# Minibinder mutants against the HTH gntR-type domain-containing protein

The target was an HTH gntR-type domain-containing protein.

Target sequence: MNAAPHLPALLAAGETRLSAEQIYPRLFDAILEQRLPPGALLPEQALGHAFGVSRTVIRRVLGRLSDQQVVVQRPSHTAHLAAPDPDQARQVLSARRLAETTLITLAAQRARPAQVRQLRQLVDRERQHHESGERCAAIRLGGEFHLKLAQVAANAPLARFLNGLVPMTSLIIARYESPCCDHCAWQEHAAIIDAVEQGDAEAALGLMHKHLDRLEEKLDLK

Starting binder sequence: MLEEIRRELDMDDEEYDFFYMNYLFLMYLLDDLPPEEPSPEERQEYFEEFLDDFKEALEEKRRRRQ

Predicted structure:
């Protein structure tokens, strides 16, 4: 018998006056950690109370999540979670594959050492959260790996396209991932970085295809 | 109180499960905040706003079913 899900503490002891940038990952992780129903309401006043910030700051964070299609925000309406069904989830993954296979070959050709270091730092943070049992933070950072990789590829229109798909995929993973799945996405990300660092576009492309195959296989999209 | 709201809005089991999950999330946000719990007046205000928002969402879901 499962107990109702609990959100982790949203504020560390003594924290006050967080910026929108500081709140975004905490709210996103809280959304991913709660087994909220599709279309769940995100009450702005209560969220402002929870984070100790104004409703205006909360609206800015929700606006970012809305740009990323994780949240639906409309004027004069309470924001709510997006509700992708299995068919929409498959469509998102298909769109990601098309864009990311193009982006990965560009990234392998264009990556500079500083960008490779930034990618490795991101994957190391993903690994740390995974090993600490912080599943949803690891999911979010795994998504950020793909968004950073798109920045390395230096195609702004495709990067903007992925910004609306990758964060939504994090919500899809949190909702649909099989309970018995324990594959290590960060290891696959690390292997992709190795190929990108070597400038090996063919290897990077193959690794990205396999990574996206494994992502789709672990989702229970009936 | 929750049962009265269910009757007033004529919610079926699926609609009530959705309501209840959203209610639990609201209570978590209100009850888990040190050092300042909301005043009784603030708590009531947050709940009334939630309920108004939920009524709108419920009506929209019901329209989409038609």
């Amino acid at each position: 018998m499962n107990a109702a899900p609990h959100l982790p503490a949203l504020l560390a002891a003594g924290e006050t006056r967080l910026s929108a940038e500081q709140i975004y990952p905490r709210l996103f992780d809280a959304i991913l950690e709660q087994r909220l129903p599709p279309g769940a309401l995100l009450p702005e006043q209560a969220l402002g109370h929870a984070f100790g910030v104004s409703r205006t700051v909360i609206r800015r964070v929700l606006g970012r999540l809305s740009d990323q299609q994780v949240v639906v925000q409309r004027p004069s309406h309470t924001a709510h979670l997006a509700a992708p069904d299995p068919d929409q989830a498959r469509q998102v993954l298909s769109a990601r594959r098309l864009a990311e296979t193009t982006l990965i070959t560009l990234a392998a050709q264009r990556a500079r050492p500083a960008q490779v270091r930034q990618l490795r730092q991101l994957v190391d943070r993903e690994r740390q959260h995974h090993e600490s049992g912080e599943r949803c933070a690891a999911i979010r950072l795994g998504g950020e790996f793909h968004l950073k990789l798109a920045q390395v590829a230096a195609n702004a229109p495709l990067a903007r396209f992925l910004n609306g798909l990758v964060p939504m995929t994090s919500l899809i993973i949190a909702r649909y991932e099989s309970p018995c799945c324990d594959h290590c996405a960060w290891q696959e990300h690390a292997a992709i970085i190795d190929a990108v660092e070597q400038g090996d576009a063919e290897a990077a492309l193959g690794l990205m295809h396999k990574h996206l195959d494994r992502l789709e296989e672990k989702l229970d999209l009936k | 109180m929750l049962e009265e709201i269910r009757r007033e809005l004529d919610m079926d089991d699926e609609e009530y499960d959705f309501f209840y999950m959203n209610y639990l999330f609201l209570m978590y946000l209100l009850d888990d905040l040190p050092p300042e719990e909301p005043s009784p007046e603030e708590r009531q205000e947050y709940f009334e706003e939630f309920l108004d928002d939920f009524k709108e969402a419920l009506e929209e879901k019901r329209r989409r079913r038609q």

Every structure and every outcome described here was computed; none was measured.

## 1. Asn22Met

The first mutant changed Asn22, in the binder's second helix, to methionine. In the parent sequence the Asn22 side chain hydrogen-bonded to the backbone of the target's Leu41, in a loop. The replacement swapped a polar side chain for a flexible, nonpolar one of greater length.

The mutant ranked far worse than the parent sequence, which was kept. The model no longer placed the binder with any certainty, so no contacts could be read for Met22. A likely reason is that methionine could not replace asparagine's hydrogen bond.

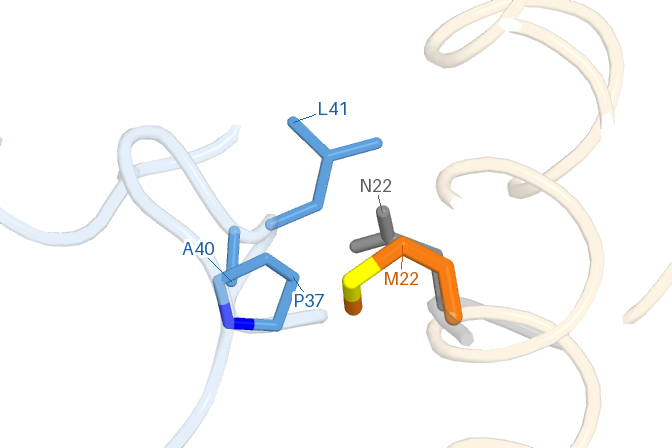
Close-up of Asn22Met, with the old side chain in gray, the new one in orange and the target's Pro37, Ala40 and Leu41 in blue. Each close-up shows one of several predicted models, with close polar atoms joined by dashes; some don't hold up in repeat predictions, and the text doesn't count them.

## 2. Asp53Glu

Asp53 sat in the binder's third helix, where it hydrogen-bonded to the target's Thr78 and lay against it. Glutamate kept the negative charge and added one carbon to the side chain.

In silico, the mutant and the parent sequence were about level, so the replacement was not carried forward. Glu53 kept both the hydrogen bond and the close contact with the target's Thr78. The two acids probably did the same job here because they share the same charged group.

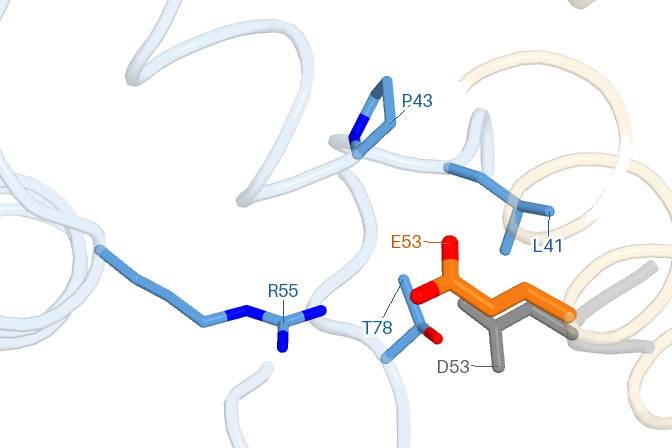
Close-up of Asp53Glu with the target's Leu41, Pro43, Arg55 and Thr78.

## 3. Glu37Val

Glu37 belonged to the loop between the binder's second and third helices. It only grazed the target's His49. Valine removed the negative charge and left a smaller, nonpolar side chain.

This mutant was a better predicted binder and became the new parent sequence. The contacts did not explain why: Val37 touched the target's His49 as lightly as Glu37 had, and elsewhere the binder's Tyr28 lost its hydrogen bond to the backbone of the target's Leu7.

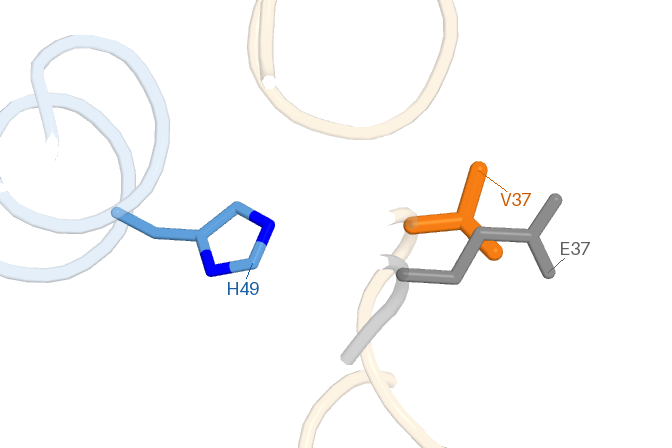
Close-up of Glu37Val with the target's His49.

## 4. Leu33Val

Leu33, near the end of the binder's second helix, rested against the target's Ala9, Leu10 and Ala50. Valine was also nonpolar, but shorter.

The replacement was expected to reduce affinity, and the parent sequence stayed in place. Val33 still met the target's Leu10 and Ala50 but no longer reached Ala9. The smaller side chain probably covered less of this nonpolar surface.

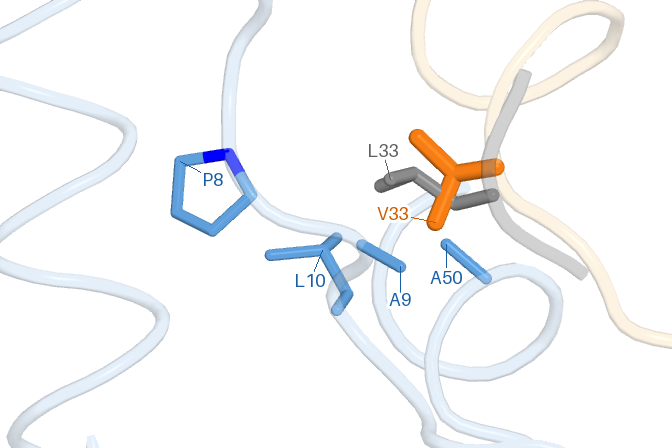
Close-up of Leu33Val with the target's Pro8, Ala9, Leu10 and Ala50.

## 5. Phe50Met

Phe50 was in the binder's third helix. In the parent sequence at this stage it had no lasting contact with the target, although the target's Leu41 was nearby. Methionine kept the position nonpolar but removed the aromatic ring.

The predicted effect was strongly negative, and the mutant was dropped. Met50 brushed the target's Leu41. Around it, the binder's Asn22 gained contact with the target's Leu41 and Tyr46 with Ala46, while Leu30 lost Ala46 and Pro34 lost His49. These mixed changes did not account for so large a drop.

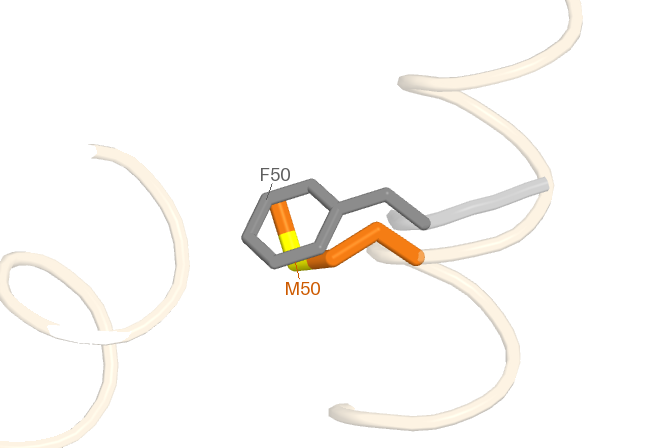
Close-up of Phe50Met, where no target residue was close enough to be drawn.

## 6. Phe25Trp

Phe25, in the binder's second helix, lay against the target's Gln34, Leu36, Leu42 and Pro43. Tryptophan offered a larger aromatic side chain that could also form a hydrogen bond.

The mutant outperformed the parent sequence in silico and took its place. Trp25 kept the target's Gln34, Leu36 and Leu42, gave up Pro43, and added Leu27 and Ala30. Its side chain also hydrogen-bonded to the backbone of the target's Leu41. The gain probably came from this broader contact together with a hydrogen bond that phenylalanine could not make.

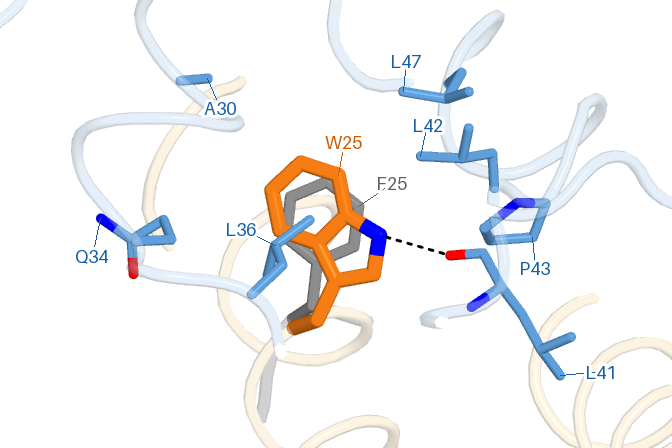
Close-up of Phe25Trp with the target's Ala30, Gln34, Leu36, Leu41, Leu42, Pro43 and Leu47.

## 7. Tyr28Gln/Phe54Val

This mutant carried two replacements. Tyr28, in the binder's second helix, lay against the target's Gln34. Phe54, in the third helix, lay against the target's Leu41. Both lost an aromatic ring, one to a polar side chain and the other to a small nonpolar one.

Together they ranked far worse, and neither was kept. Gln28 hydrogen-bonded to the target's Gln34, while Val54 merely skimmed Leu41. The binder's Asn22 gained contact with the target's Leu41, but Phe18 lost Pro37, Gly39 and Ala40. The loss of aromatic surface may have contributed, though the pair could not show which replacement mattered more.

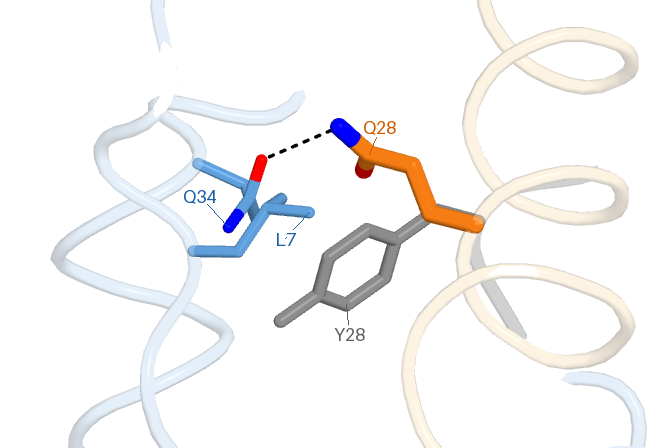
Close-up of Tyr28Gln, the old binder laid onto the new pose, with the target's Leu7 and Gln34.

## 8. Leu26Val

Leu26 sat in the binder's second helix and made only light contact with the target's Pro43 and Ala46. Valine shortened the side chain without changing its nonpolar character.

The replacement was expected to reduce affinity severely, so the parent sequence was retained. Val26 kept only a faint touch on the target's Pro43. The binder's Phe18 lost contact with the target's Ala40, and Tyr28 exchanged its contact with Gln34 for a hydrogen bond to the backbone of Pro8. Valine's shorter reach fits the lost touch on Ala46, but that small change hardly explained the size of the drop.

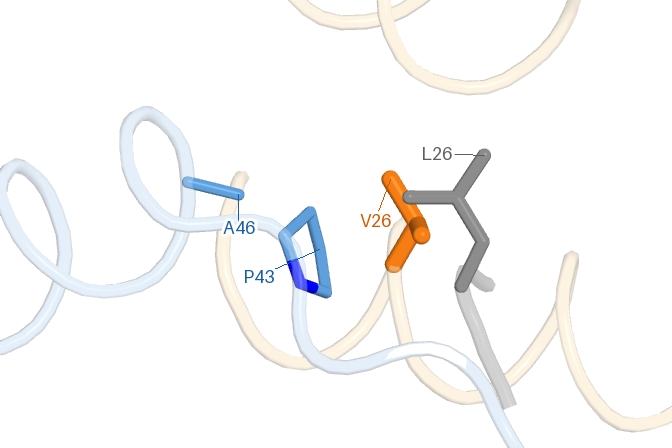
Close-up of Leu26Val with the target's Pro43 and Ala46.

## 9. Glu60Gln

Glu60, in the binder's third helix, formed a salt bridge with the target's Arg74. Glutamine was similar in size but carried no charge.

The mutant ranked about the same as the parent sequence and was not adopted. Gln60 made no lasting contact with the target. An uncharged side chain could not keep the salt bridge, and the level result suggests that this charge pair added little to predicted binding.

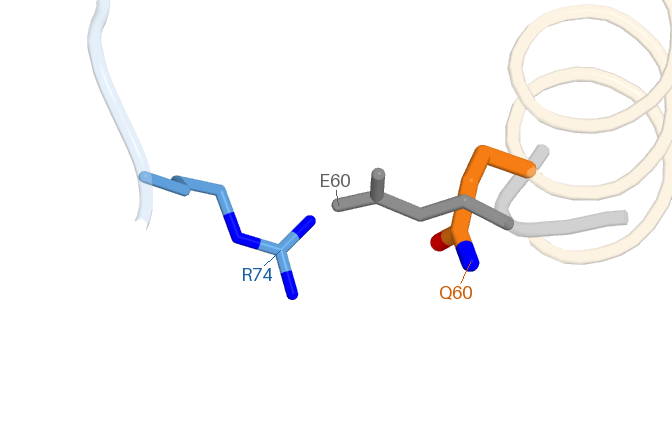
Close-up of Glu60Gln with the target's Arg74.

## 10. Phe50Gln/Phe54Leu

Two phenylalanines in the binder's third helix were replaced together. Phe50 barely met the target's Leu41, whereas Phe54 lay firmly against it. Glutamine made position 50 polar, and leucine kept position 54 nonpolar without its ring.

The double mutant was a much poorer predicted binder, and the parent sequence stood. The whole binder shifted on the target. Gln50 contacted Pro43 and hydrogen-bonded to Thr78, while Leu54 only grazed Leu41. The binder's Met21 gained the target's Pro5, and Asn22 gained contact with Pro37 and a hydrogen bond to the backbone of Pro38. Phe18 lost Pro37, Gly39 and Ala40. Losing two aromatic side chains may have unsettled the pose, but their effects could not be separated.

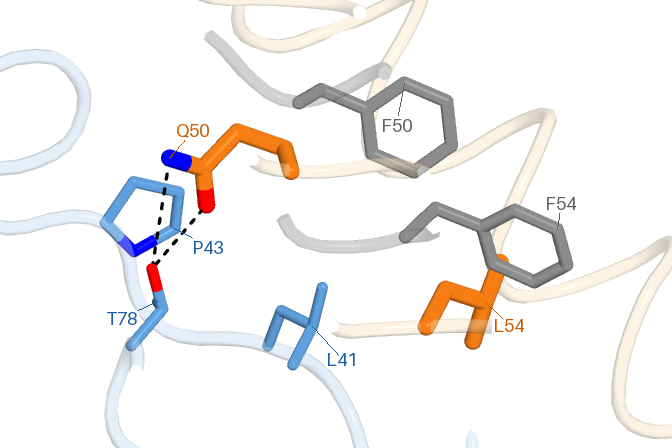
Close-up of Phe50Gln/Phe54Leu with the target's Leu41, Pro43 and Thr78.

## 11. Met21Glu

Met21, in the binder's second helix, rested against the target's Pro37. Glutamate replaced a nonpolar side chain with a negatively charged one.

There was next to no predicted change, and the parent sequence was kept. Glu21 still lay against the target's Pro37. This position therefore seemed to tolerate charge, perhaps because the contact did not depend on a fully nonpolar side chain.

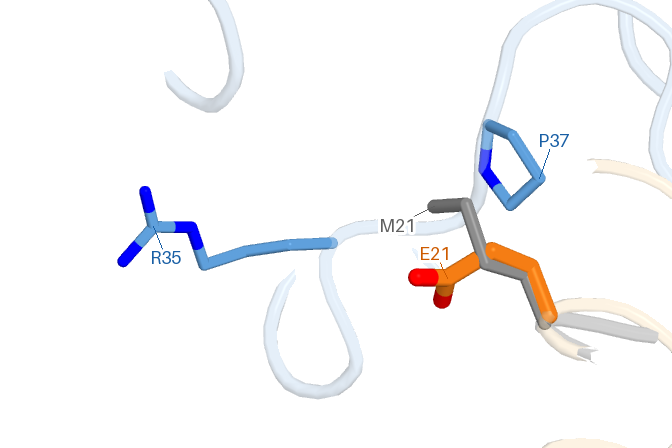
Close-up of Met21Glu with the target's Arg35 and Pro37.

## 12. Pro34Leu/Glu36Leu

Both replacements lay in the loop after the binder's second helix. Pro34 rested against the target's His49 and Ala50. Glu36 hydrogen-bonded to His49 through its own backbone, not its side chain. Leucine made position 34 more flexible and removed the charge at position 36.

The pair underperformed the parent sequence by a wide margin in silico and was rejected. Leu34 traded the target's His49 for Phe51 while keeping Ala50, and Leu36 kept the backbone hydrogen bond. The contacts did not explain the large drop, nor could it be assigned to either replacement.

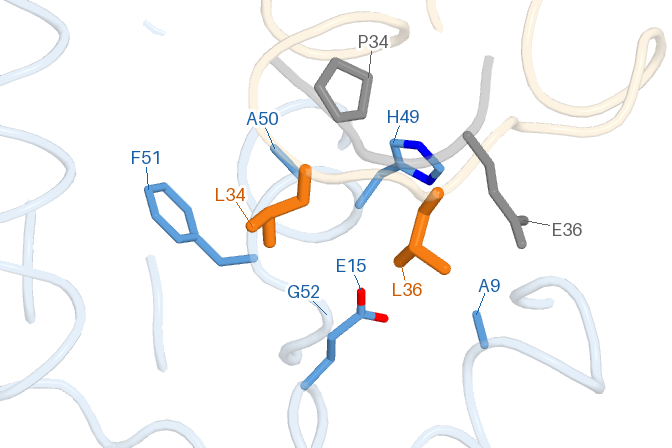
Close-up of Pro34Leu/Glu36Leu with the target's Ala9, Glu15, His49, Ala50, Phe51 and Gly52.

## 13. Leu29Lys

Leu29 was in the binder's second helix, against the target's Pro43, Ala46, Leu47 and Ala50. Lysine brought a positive charge to this nonpolar surface.

The predicted effect was strongly negative, and the parent sequence went forward unchanged. The model could not settle on a placement for the binder, so the contacts of Lys29 remained unknown. The probable cause was the poor match between a charged side chain and nonpolar neighbors.

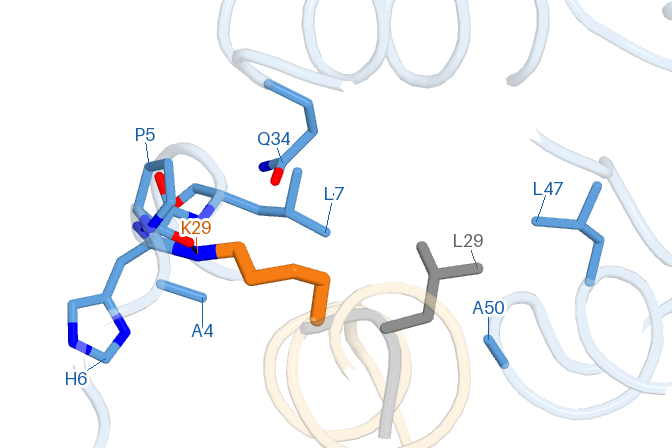
Close-up of Leu29Lys with the target's Ala4, Pro5, His6, Leu7, Gln34, Leu47 and Ala50.

## 14. Phe18Val

Phe18, early in the binder's second helix, covered part of a target loop: Pro37, Gly39 and Ala40. Valine was nonpolar too, but much smaller and without a ring.

This mutant ranked far worse and did not displace the parent sequence. Its predicted placement was too uncertain for contacts to be read. Valine probably offered too little surface to cover the loop as phenylalanine had.

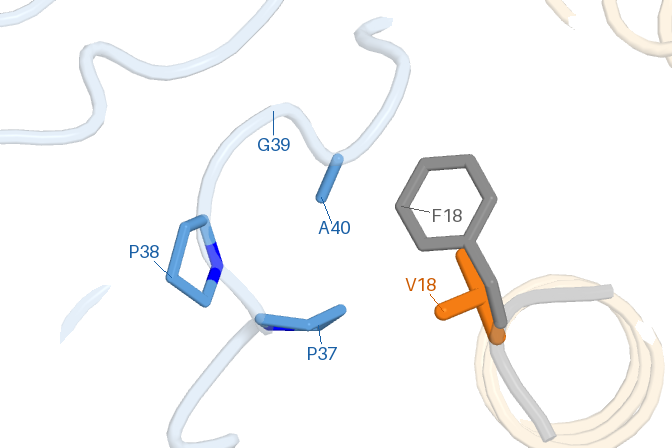
Close-up of Phe18Val, laid onto the earlier design's pose, with the target's Pro37, Pro38, Gly39 and Ala40.

## 15. Tyr46Asp

Tyr46, at the start of the binder's third helix, lay against the target's Gln45 and His49. Aspartate replaced its large aromatic side chain with a short, negatively charged one.

The mutant was a poorer predicted binder, and tyrosine was retained. Asp46 hydrogen-bonded to the target's Gln45 and His49 and touched Gln45 and Ala46. Meanwhile, the binder's Leu29 lost Ala46, and Pro34 lost both His49 and Ala50. The new hydrogen bonds apparently did not make up for the lost aromatic surface.

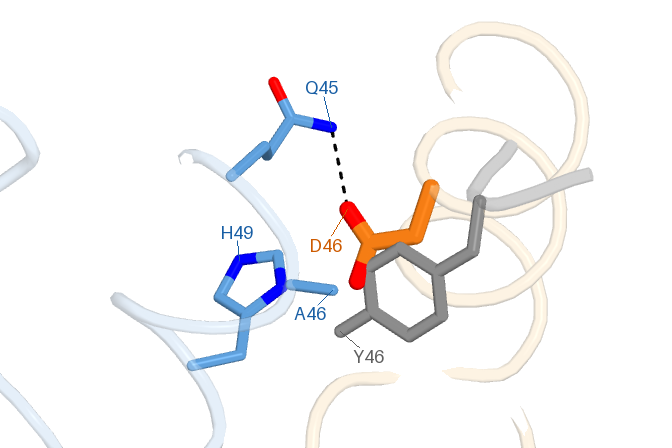
Close-up of Tyr46Asp with the target's Gln45, Ala46 and His49.

## 16. Asn22Leu/Leu26Glu

This mutant changed two positions in the binder's second helix. The Asn22 side chain hydrogen-bonded to the backbone of the target's Leu41, and Leu26 lightly touched Pro43 and Ala46. The replacements made position 22 nonpolar and position 26 negatively charged.

A large loss of affinity was expected, and the parent sequence remained in use. No dependable placement emerged, leaving the new contacts unknown. Leucine could not supply asparagine's hydrogen bond, and glutamate put a charge beside nonpolar residues; either or both may have contributed.

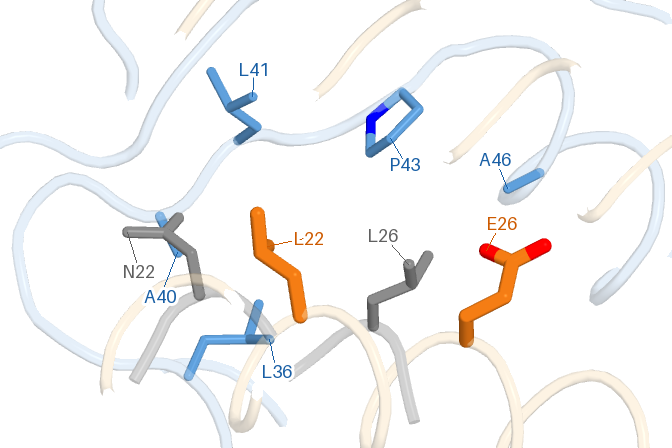
Close-up of Asn22Leu/Leu26Glu with the target's Leu36, Ala40, Leu41, Pro43 and Ala46.

## 17. Phe18Arg/Leu26Arg

Two arginines were introduced into the binder's second helix. Phe18 had covered the target's Pro37, Gly39 and Ala40, while Leu26 had lightly touched Pro43 and Ala46. Each replacement exchanged a nonpolar side chain for a long, positively charged one.

The double mutant ranked far worse, and the parent sequence was left as it was. Again the binder had no reliable predicted position. Charge probably suited these nonpolar contacts poorly, but the shares of the two arginines were not resolved.

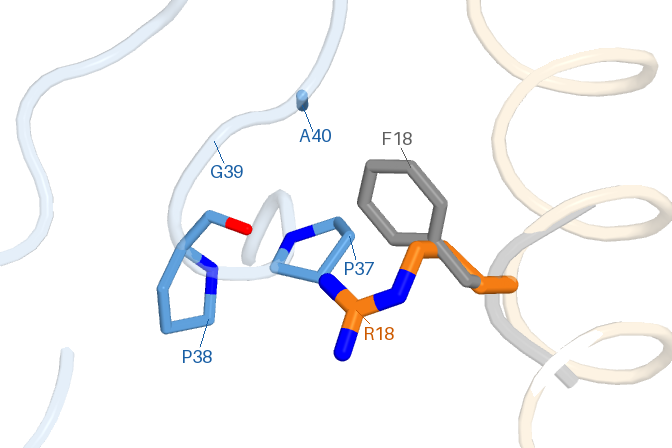
Close-up of Phe18Arg, laid onto the earlier design's pose, with the target's Pro37, Pro38, Gly39 and Ala40.

## 18. Leu29Ile/Pro34Ala

Leu29, in the binder's second helix, lay against the target's Pro43, Ala46, Leu47 and Ala50. Pro34, in the following loop, met His49 and Ala50. Isoleucine kept the size and nonpolar character of leucine but branched closer to the backbone; alanine was smaller than proline and lacked its ring.

The pair was expected to enhance affinity and entered the parent sequence. Ile29 kept the target's Pro43, Ala46 and Leu47 but lost Ala50, while Ala34 kept only Ala50. The binder's Trp25 exchanged the target's Leu27 for Ile31, and Leu26 made fuller contact with Pro43. These modest shifts did not clearly explain the gain, and the two replacements were not tested apart.

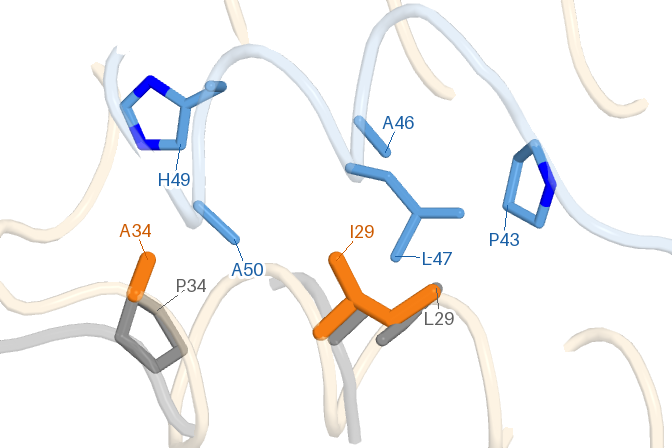
Close-up of Leu29Ile/Pro34Ala with the target's Pro43, Ala46, Leu47, His49 and Ala50.

## The best predicted design

The best design combined Glu37Val, Phe25Trp, Leu29Ile and Pro34Ala. It ranked far better than the starting sequence, and its predicted placement on the target was confident.

Final binder sequence: MLEEIRRELDMDDEEYDFFYMNYLWLMYILDDLAPEVPSPEERQEYFEEFLDDFKEALEEKRRRRQ

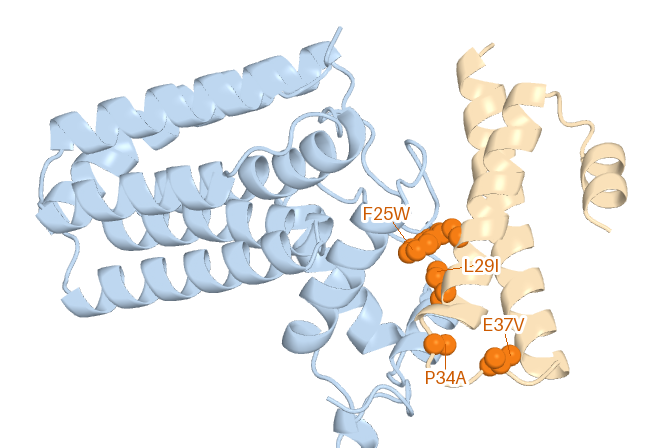
The whole final complex, with the target in pale blue, the binder in pale orange and the side chains that differ from the start as orange spheres.

## What this target wants from a binder

The predictions favored a binder whose second helix covered the target's nonpolar surface with well-sized side chains. Position 18 called for a large aromatic residue against Pro37, Gly39 and Ala40: valine alone fared far worse, as did arginine when paired with another change. Position 25 favored tryptophan, which combined broad contact with a hydrogen bond to the backbone of Leu41. Position 22 favored asparagine for its hydrogen bond to that same residue's backbone.

Positions 26, 29 and 33 favored nonpolar side chains of about leucine's size. Valine ranked worse at 33 and far worse at 26, and lysine ranked far worse at 29. Isoleucine at 29 belonged to a successful pair, so its own value was unproven. So was that of alanine at 34, its partner in that pair.

In the third helix, tyrosine was preferred to aspartate at 46. Phenylalanine was the safer choice at 50, although its target contacts did not show why. Keeping it at 54 also seemed prudent, but that position was changed only in pairs, as was Tyr28.

Some positions had more freedom. Glutamate matched methionine at 21 and aspartate at 53, while losing the salt bridge to the target's Arg74 at position 60 made little predicted difference. Valine was favored over glutamate at 37 for reasons the contacts left open.

Overall, the predictions advised against placing charge on the nonpolar center of the interface, trimming its large side chains, or giving up the hydrogen bond from Asn22. New hydrogen bonds at the edge did not reliably compensate for lost nonpolar contact.